# Changing a nanobody against a coenzyme Q-binding protein

The target is the coenzyme Q-binding protein COQ10 START domain-containing protein from Mesangiospermae, or possibly one domain of it.

Target sequence: MSLIQKGGGASALQDKEPESTETLSGDGVCIEIKRIGRNFRKIRSKVGIDASLDTVWNIMTDYEKLADIIPGLVVSKLVEKKGNSARLYQIAQQNLPLGLKFNAKVVLDCYEKDLEISPFGKKRDIEFKMVEGDFQCFEGKWSIEQLNGGQCKDSEASFDQNFQTSLSYAVDVKPKLWLPVHLIEGRICREIKTNLTSIGEEAKKVFGTLRSL

Starting nanobody, numbered sequentially along the chain: QVQLVESGGGSVQAGGSLRLSCAASGQTYRINAMGWFRQAPGKEREGVAALRTYTGSTYYADSVKGRFTVSLDNAKNTVYLQMNSLKPEDTALYYCAADVSLEETDPLGDGYSYWGQGTQVTVSA

Modelled complex:
Amino acid sequence: MSLIQKGGGASALQDKEPESTETLSGDGVCIEIKRIGRNFRKIRSKVGIDASLDTVWNIMTDYEKLADIIPGLVVSKLVEKKGNSARLYQIAQQNLPLGLKFNAKVVLDCYEKDLEISPFGKKRDIEFKMVEGDFQCFEGKWSIEQLNGGQCKDSEASFDQNFQTSLSYAVDVKPKLWLPVHLIEGRICREIKTNLTSIGEEAKKVFGTLRSL
Amino acid sequence: QVQLVESGGGSVQAGGSLRLSCAASGQTYRINAMGWFRQAPGKEREGVAALRTYTGSTYYADSVKGRFTVSLDNAKNTVYLQMNSLKPEDTALYYCAADVSLEETDPLGDGYSYWGQGTQVTVSA
């Protein structure tokens, strides 16, 4: 292989620095991508959610119902649950142009972390790691954070009292060597945006129903 | 996307106190840290105090430890800097900053994403 080989048009994409790039979508989902070498990505994302942490947590830990909420997740089966540990079998499907579909299968070990409380709010994480599946590396965490803003001085007029909940999704992904990550990176990011938006809308709906009772 | 508005600056004699406020608006869920910075004439801007919003951890420059306190009122999306025992060398333009990076940053470093316009603090001898 010649060491003097220079990239052409495609090399503009390969010439991007490995540091993070931030993309703010129109739906309010923030995504940052850190490119580690040619075939490994660290993707971080965050969205604000109009619901309590407890509402989001209950949605996120109802593992077998996730496929009803997350549009790209066509299978989510709980293989085993032991205390705060869960093993999931999941199939994610992306619809590609021209009617094509792409499936990714994973067996994930999830670990539900304890609720962390501070004077300013609360946080709760689900860590996950692929133990087998269609990637070389797939691991990360879901993070739910709520700032205390619920000063209920007037419960009837205080519906706008501000607590702020965010949902963060962090994933380190390396596809198998025969599938270059730059070919699927854009699809992964679009799927993350869609999934976060869908979870946020379901949480808002569930939380709104609870408050109206 | 995130807007920051400082207030509370002014003139005070040495030994006095001031309380700075910084109200955040817009996409405030993105904020992972709030910081106060200052720049005196002829000096580089320096981090003074910072707070990580979800953990509540606070950080102070050595020059202000024991005199300044940073705090957060989540209901108003407002961070405060209580400045006690002020000295003439505290005279500076004080800036509020917000960090929205999804990776951890130095809380007193000036790599913050959003900045206020600044509020002047003048301490006379």
């Amino acid at each position: 292989m010649s060491l003097i080989q220079k990239g052409g048009g495609a090399s503009a994409l390969q010439d991007k620095e490995p540091e993070s790039t931030e993309t703010l979508s129109g739906d309010g989902v923030c995504i940052e991508i850190k490119r580690i070498g040619r075939n490994f990505r660290k993707i971080r994302s965050k969205v604000g959610i109009d619901a309590s942490l407890d509402t989001v947590w209950n949605i996120m830990t109802d593992y077998e119902k996730l496929a009803d909420i997350i549009p790209g997740l066509v299978v989510s089966k709980l293989v085993e649950k032991k205390g705060n540990s869960a093993r999931l079998y999941q199939i994610a499907q992306q619809n590609l142009p021209l009617g094509l579909k792409f499936n990714a299968k994973v067996v994930l070990d999830c670990y539900e972390k304890d609720l962390e409380i501070s004077p300013f709010g609360k946080k709760r994480d689900i860590e996950f790691k692929m133990v087998e599946g269609d990637f070389q590396c797939f691991e990360g965490k879901w993070s739910i954070e709520q700032l205390n803003g619920g000063q209920c001085k007037d419960s009837e007029a205080s519906f706008d009292q501000n607590f702020q909940t965010s949902l963060s999704y962090a994933v380190d992904v390396k596809p198998k060597l025969w599938l270059p990550v730059h070919l699927i990176e854009g699809r992964i990011c679009r799927e993350i945006k869609t999934n976060l938006t869908s979870i946020g809308e379901e949480a808002k709906k569930v939380f709104g129903t609870l408050r109206s009772l | 996307q995130v807007q920051l508005v400082e207030s509370g600056g002014g003139s005070v004699q040495a030994g006095g106190s001031l309380r700075l406020s910084c109200a955040a608006s817009g996409q405030t869920y993105r904020i992972n840290a709030m910081g106060w910075f200052r720049q005196a004439p002829g000096k580089e801007r320096e981090g003074v105090a910072a707070l990580r919003t979800y953990t509540g951890s606070t950080y102070y420059a050595d020059s202000v430890k024991g005199r300044f306190t940073v705090s957060l009122d989540n209901a108003k999306n407002t961070v405060y800097l209580q400045m006690n025992s002020l000295k003439p060398e505290d005279t500076a333009l004080y800036y509020c900053a917000a960090d929205v990076s999804l990776e951890e940053t130095d809380p007193l470093g000036d790599g913050y994403s959003y900045w206020g316009q600044g509020t002047q603090v003048t301490v006379s001898a």

Every structure and outcome described here was computed, and none was measured.

## 1. N32L + Y54F

The call for N32L + Y54F was that predicted binding went down from the parent, here the starting nanobody. The changes removed an amide from CDR1 and a hydroxyl from CDR2. Neither design had a reliable pose on the target, so contacts could not explain the loss.

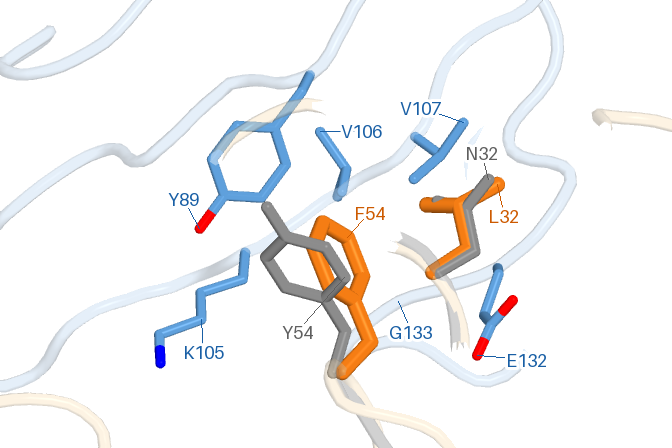
N32L + Y54F near target Tyr89, Lys105 and Glu132, with the old binder laid onto the new pose, old side chains in gray, new ones in orange and target residues in blue. Throughout, dashed lines are the polar contacts of just the one model drawn; the text follows the consensus of the predictions, so the two can differ.

## 2. N32T

N32T placed below the parent in predicted binding. Threonine kept this CDR1 position polar but shortened its reach and added a branch near the backbone. The pose remained uncertain, and Asn32 stayed.

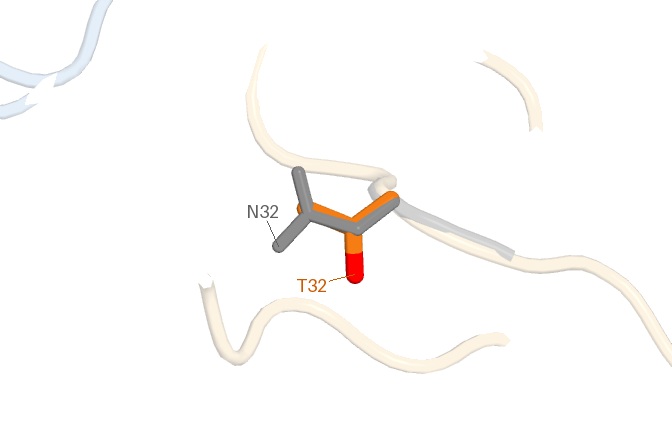
N32T, with the old binder laid onto the new pose and no target residue close enough to draw.

## 3. G56N + S101A

Against the parent, G56N + S101A was predicted to be worse. It gave a flexible CDR2 glycine a side chain and took a hydroxyl from CDR3. With no dependable pose, neither change could be tied to the decline, and both were dropped.

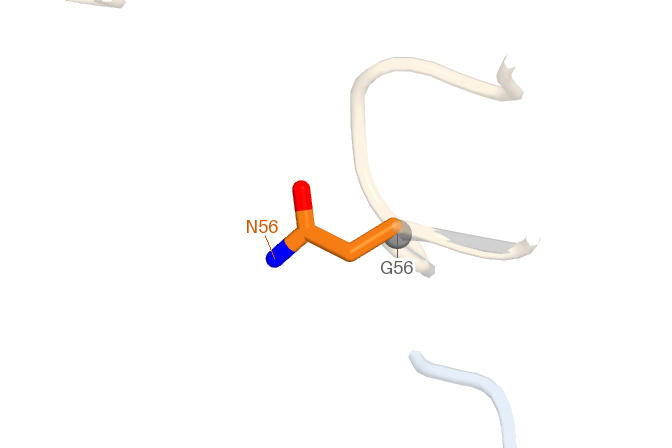
G56N, with the old binder laid onto the new pose and no target residue within drawing range.

## 4. Y29D

For Y29D, predicted binding fell. A large aromatic side chain in CDR1 became a short, charged one, which offers much less surface to bury. That may have mattered, but the model still could not place the nanobody with confidence.

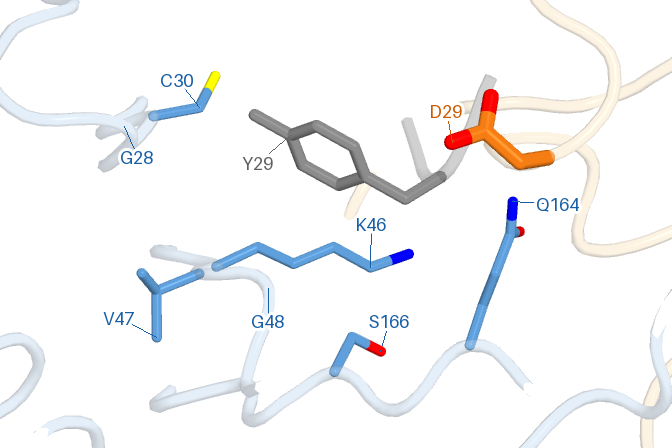
Y29D with target Gly28, Cys30, Lys46, Val47, Gly48 and Gln164.

## 5. G56I + L102V

The prediction put G56I + L102V behind the parent. Both new residues, in CDR2 and CDR3 respectively, branch close to the backbone and can restrict a loop's shape. No trustworthy contacts were available to test that explanation.

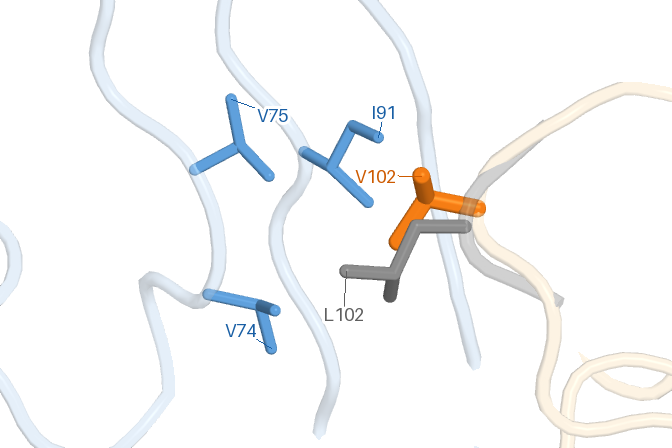
L102V near target Val74, Val75 and Ile91, with the old binder laid onto the new pose.

## 6. L102E

L102E came out worse than the parent in the model. It replaced a hydrophobic CDR3 side chain with an acid, which is costly to bury without a partner. The pose was again unresolved, and the starting nanobody remained the parent.

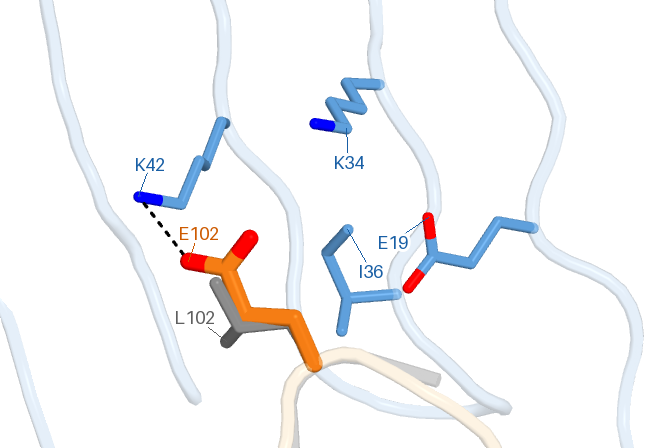
L102E near target Glu19, Lys34, Ile36 and Lys42, with the old binder laid onto the new pose.

## 7. Y29W + E104D

With Y29W + E104D, predicted binding went up, and a credible pose appeared. The binder's Trp29 lay against target Gly28, Cys30, Lys46, Val47 and Gly48, while its backbone hydrogen-bonded to target Gln164. Glycines have no side chain, so they can leave room for a broad ring to lie close to the backbone.

The binder's Asp104 made no lasting contact with the target. That made tryptophan the likelier contributor, although the shorter acid could have reshaped CDR3. Both changes were carried forward.

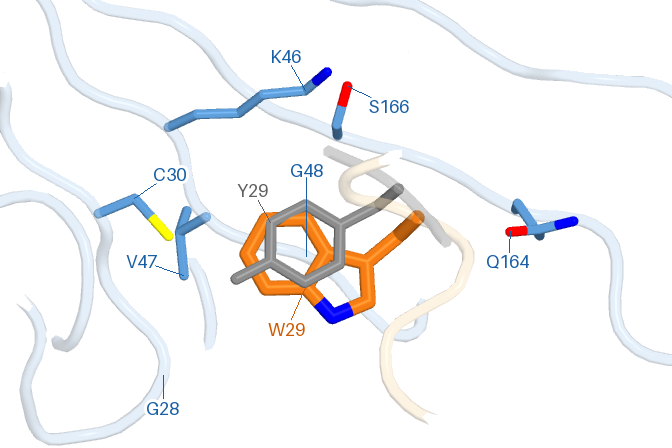
Y29W with target Gly28, Cys30, Lys46, Val47, Gly48 and Gln164.

## 8. T28A + Y54F

T28A + Y54F ranked above the parent in predicted binding. The binder's Thr28 had hydrogen-bonded to target Gln164, which alanine only grazed. The binder's Tyr54 had rested on target Leu147, with a backbone hydrogen bond to Ser118. Phe54 kept both and also met target Glu116, Gly121, Lys122, Lys123 and Glu145.

Losing the hydroxyl may have let the ring settle among the carbon-rich stems of these charged residues. Yet Y54F had also been part of the unsuccessful design 1, so its value probably depended on the accompanying changes. The pair entered the parent together.

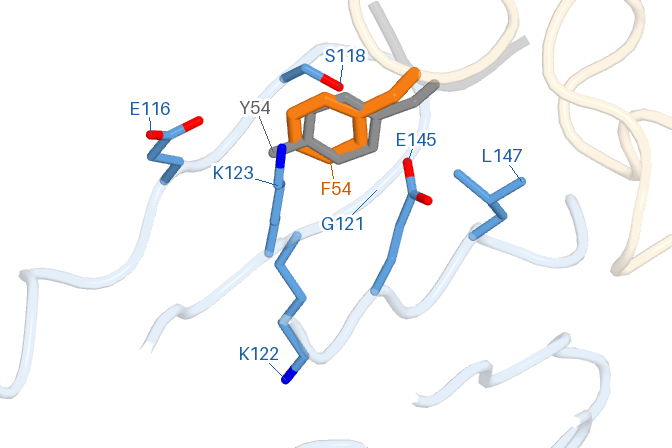
Y54F with target Glu116, Ser118, Gly121, Lys122, Lys123, Glu145 and Leu147.

## 9. L102F

Compared with the parent, L102F was predicted to bind better. The binder's Leu102 had touched target Cys30, Ile31, Glu32, Arg44, Ser45 and Lys46, with a backbone hydrogen bond to Glu32. Phenylalanine gave up that bond and the Ile31 contact but kept the rest.

A flat ring may cover these strands, and the long stems of target Arg44 and Lys46, more snugly than leucine does. As the only change, it earned the credit, and this design became the parent.

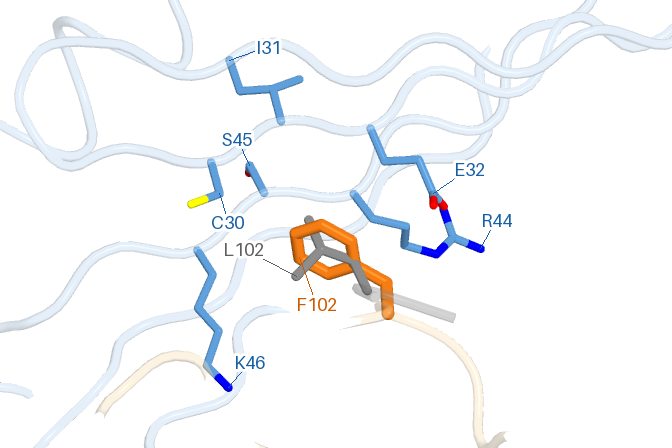
L102F with target Cys30, Ile31, Glu32, Arg44, Ser45 and Lys46.

## 10. T55I

The call for T55I was a large fall in predicted binding. Thr55, in the binder's CDR2, had only brushed target Ser118, Pro119 and Phe120, and isoleucine still brushed the last two. So small a difference in contacts did not explain the loss. The missing hydroxyl or extra bulk may have disturbed the loop that carries Phe54.

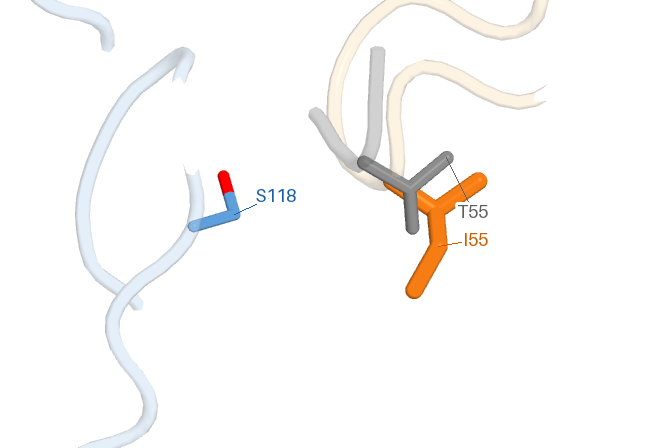
T55I beside target Ser118.

## 11. W29Y + F102L

W29Y + F102L placed far below the parent in the prediction. The binder's Tyr29 still lay on target Val47 and Gly48, and formed hydrogen bonds with Gly28, Lys46 and Gln164. Leu102 recovered its earlier contacts, including the bond to target Glu32. In the framework, Asn74 gained contact with target Phe120 and Asn77 lost its bond to target Gln164.

The added hydrogen bonds evidently did not make up for what was lost. The drop was larger than undoing design 9 alone would suggest, hinting that tryptophan's broad ring mattered too.

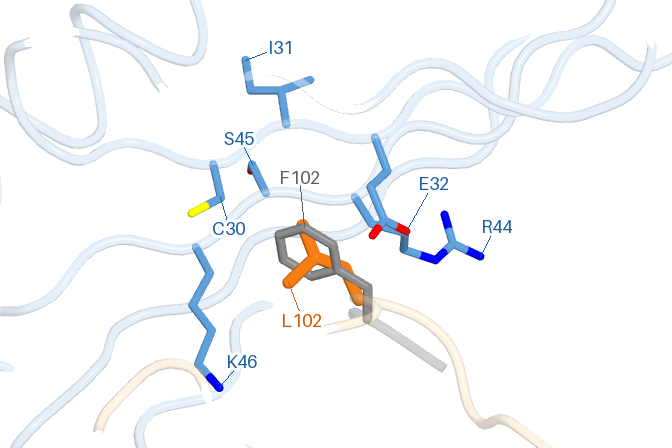
F102L with target Cys30, Ile31, Glu32, Arg44, Ser45 and Lys46.

## 12. A28Q + F102E

Set against the parent, A28Q + F102E was predicted to be much worse, and the pose became unreliable. The binder's Ala28 had made only glancing contact with target Gln164, whereas Phe102 had covered a patch that included target Glu32. Putting an acid there was the more obvious suspect, though glutamine's part could not be separated.

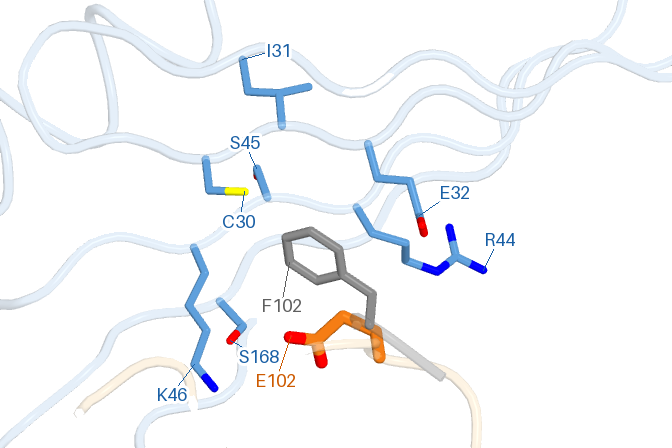
F102E with target Cys30, Glu32, Arg44, Ser45 and Lys46.

## 13. T55G

For T55G, predicted binding dropped sharply. Glycine kept faint contact with target Ser118 and Phe120 and lost the light touch on Pro119, which again explained little. Since both a larger and a smaller replacement had failed, the binder's Thr55 may have been holding CDR2 in shape.

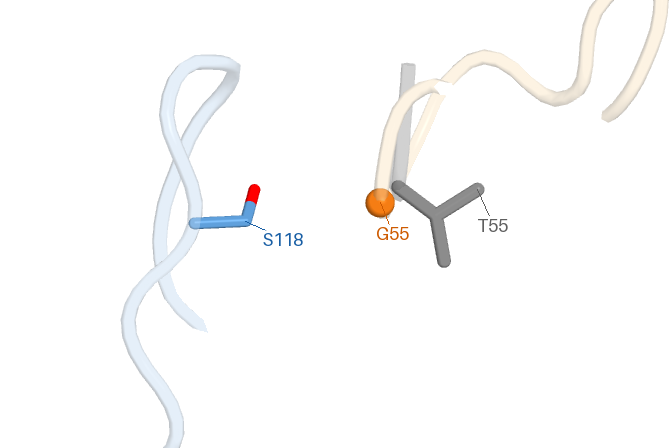
T55G beside target Ser118.

## 14. L51P + F102Y

The prediction left L51P + F102Y far behind the parent, without a dependable pose. The binder's Leu51 had only grazed target Phe120, but proline constrains the backbone and could have distorted CDR2. Tyrosine added a hydroxyl to the ring that had covered target Arg44 and Lys46. Either change could have been responsible.

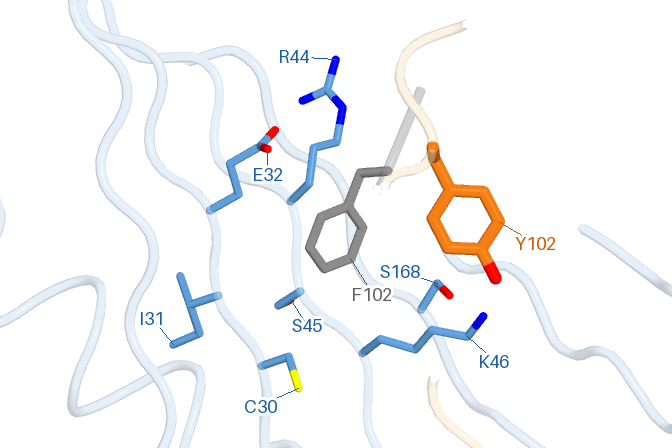
F102Y with target Cys30, Glu32, Arg44 and Lys46, the variant laid onto the earlier design's pose.

## 15. F102D

F102D alone was much worse than the parent in the model, and the nanobody could no longer be placed reliably. Aspartate removed the ring and probably brought a negative charge near target Glu32. Although target Arg44 and Lys46 are positive, this patch seemed to reward hydrophobic cover over an opposite charge, consistent with both glutamate designs.

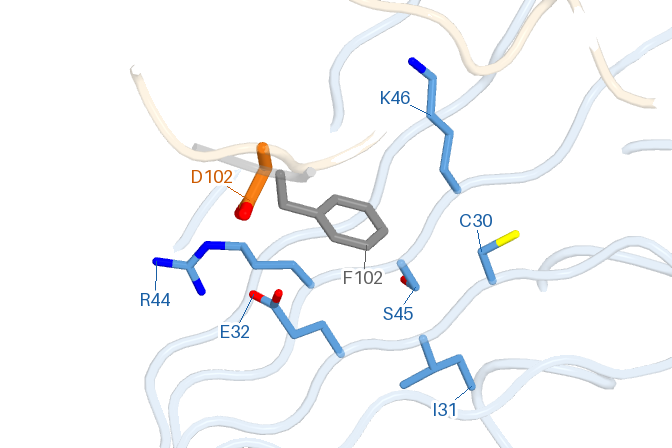
F102D with target Cys30, Glu32, Arg44 and Lys46, the variant laid onto the earlier design's pose.

## 16. W29F + L51M

With W29F + L51M, predicted binding went down steeply and the pose became uncertain. Phenylalanine offered less ring surface than the binder's Trp29 had spread over target Gly28, Lys46, Val47 and Gly48. That fitted the result with tyrosine, but methionine could also have unsettled CDR2, where Leu51 had lightly touched target Phe120.

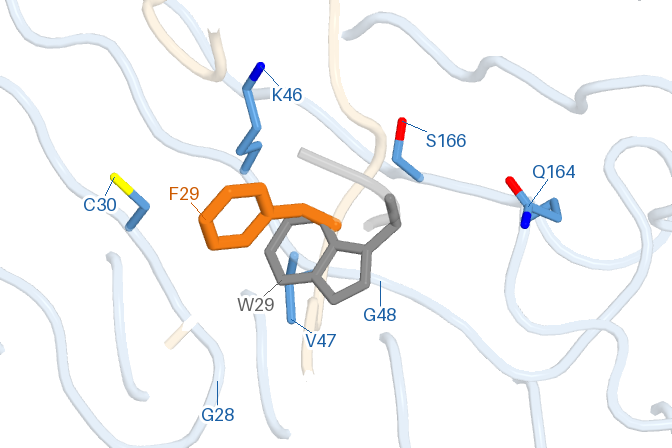
W29F with target Gly28, Cys30, Lys46, Val47 and Gly48.

## 17. R52L

R52L ranked below the parent in predicted binding. Neither arginine nor leucine at this CDR2 position held a steady contact with the target. However, the binder's Glu103 now sat close to target Glu32, a pairing of like charges. Arg52 may therefore have helped indirectly, by positioning CDR3 or offsetting its negative charge.

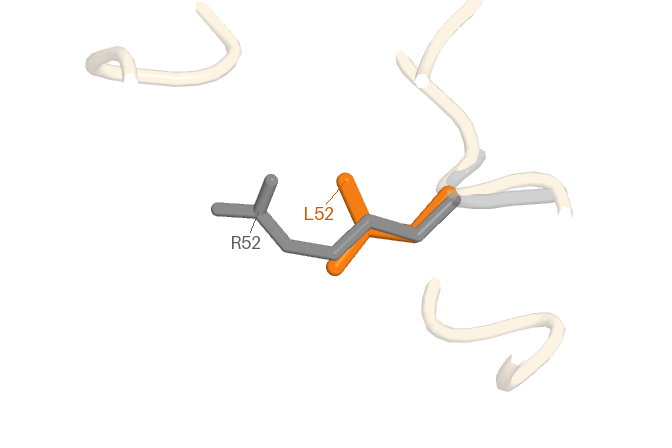
R52L, with no target residue near enough to draw.

## 18. F54L + F102I

Relative to the parent, F54L + F102I was predicted to be worse. The binder's Leu54 kept the bond to target Ser118 and added a backbone hydrogen bond with Phe120, but lost contact with Glu116 and Lys122. Ile102 touched the same target residues as phenylalanine and bonded through its backbone to Glu32. The binder's Glu103 switched its salt bridge from target Lys34 to Arg44, and its Asn74 reached target Phe120.

Hydrophobic replacements preserved the pose but, despite new hydrogen bonds, apparently fitted less well than the rings. The loss could not be divided between them.

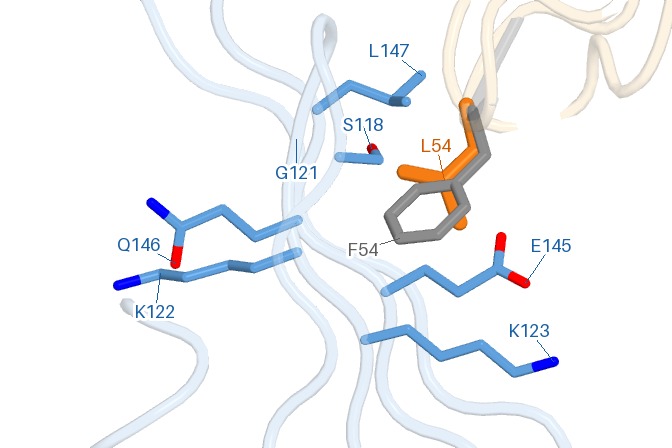
F54L with target Ser118, Gly121, Lys122, Lys123, Glu145 and Leu147.

## What this target wants from a binder

The best design overall was design 9, carrying T28A + Y29W + Y54F + L102F + E104D. It was predicted to bind far better than the starting nanobody, with moderate confidence in its interface.

Final sequence: QVQLVESGGGSVQAGGSLRLSCAASGQAWRINAMGWFRQAPGKEREGVAALRTFTGSTYYADSVKGRFTVSLDNAKNTVYLQMNSLKPEDTALYYCAADVSFEDTDPLGDGYSYWGQGTQVTVSA

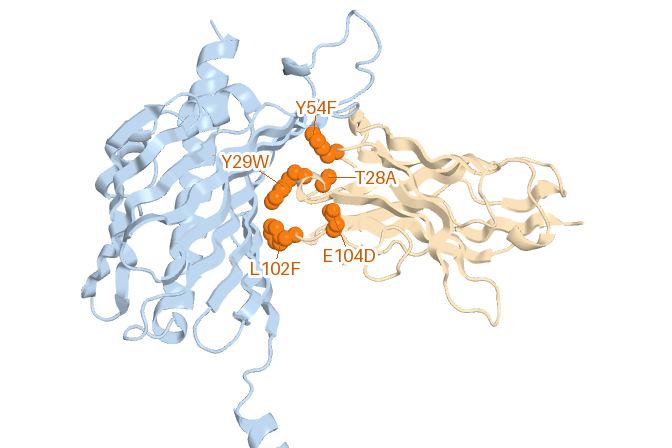
The final complex, with the target in pale blue, the binder in pale orange and side chains that differ from the start as orange spheres.

The predictions favored an aromatic side chain in each binding loop: Trp29 over target Gly28 and Lys46 to Gly48, Phe54 between target Ser118, Lys123 and Leu147, and Phe102 across target Cys30, Glu32 and Arg44 to Lys46. Of these, only Phe102 was shown to help as a single change.

Polar contacts surrounded the rings. The binder's Asn32 hydrogen-bonded to target Lys46, Asn74 to the backbone of target Asn148, and Asn77 to target Gln164, while Glu103 formed a salt bridge with target Lys34. The binder's Arg30, Leu72 and Ala75 added packing on target Cys30, Phe120 and Gly149, respectively.

The predictions also favored keeping the binder's Thr55 and Arg52, despite their scant contact with the target. They argued against acids at binder positions 29 and 102 and, more tentatively, against shrinking any of the three rings, even in exchange for extra hydrogen bonds.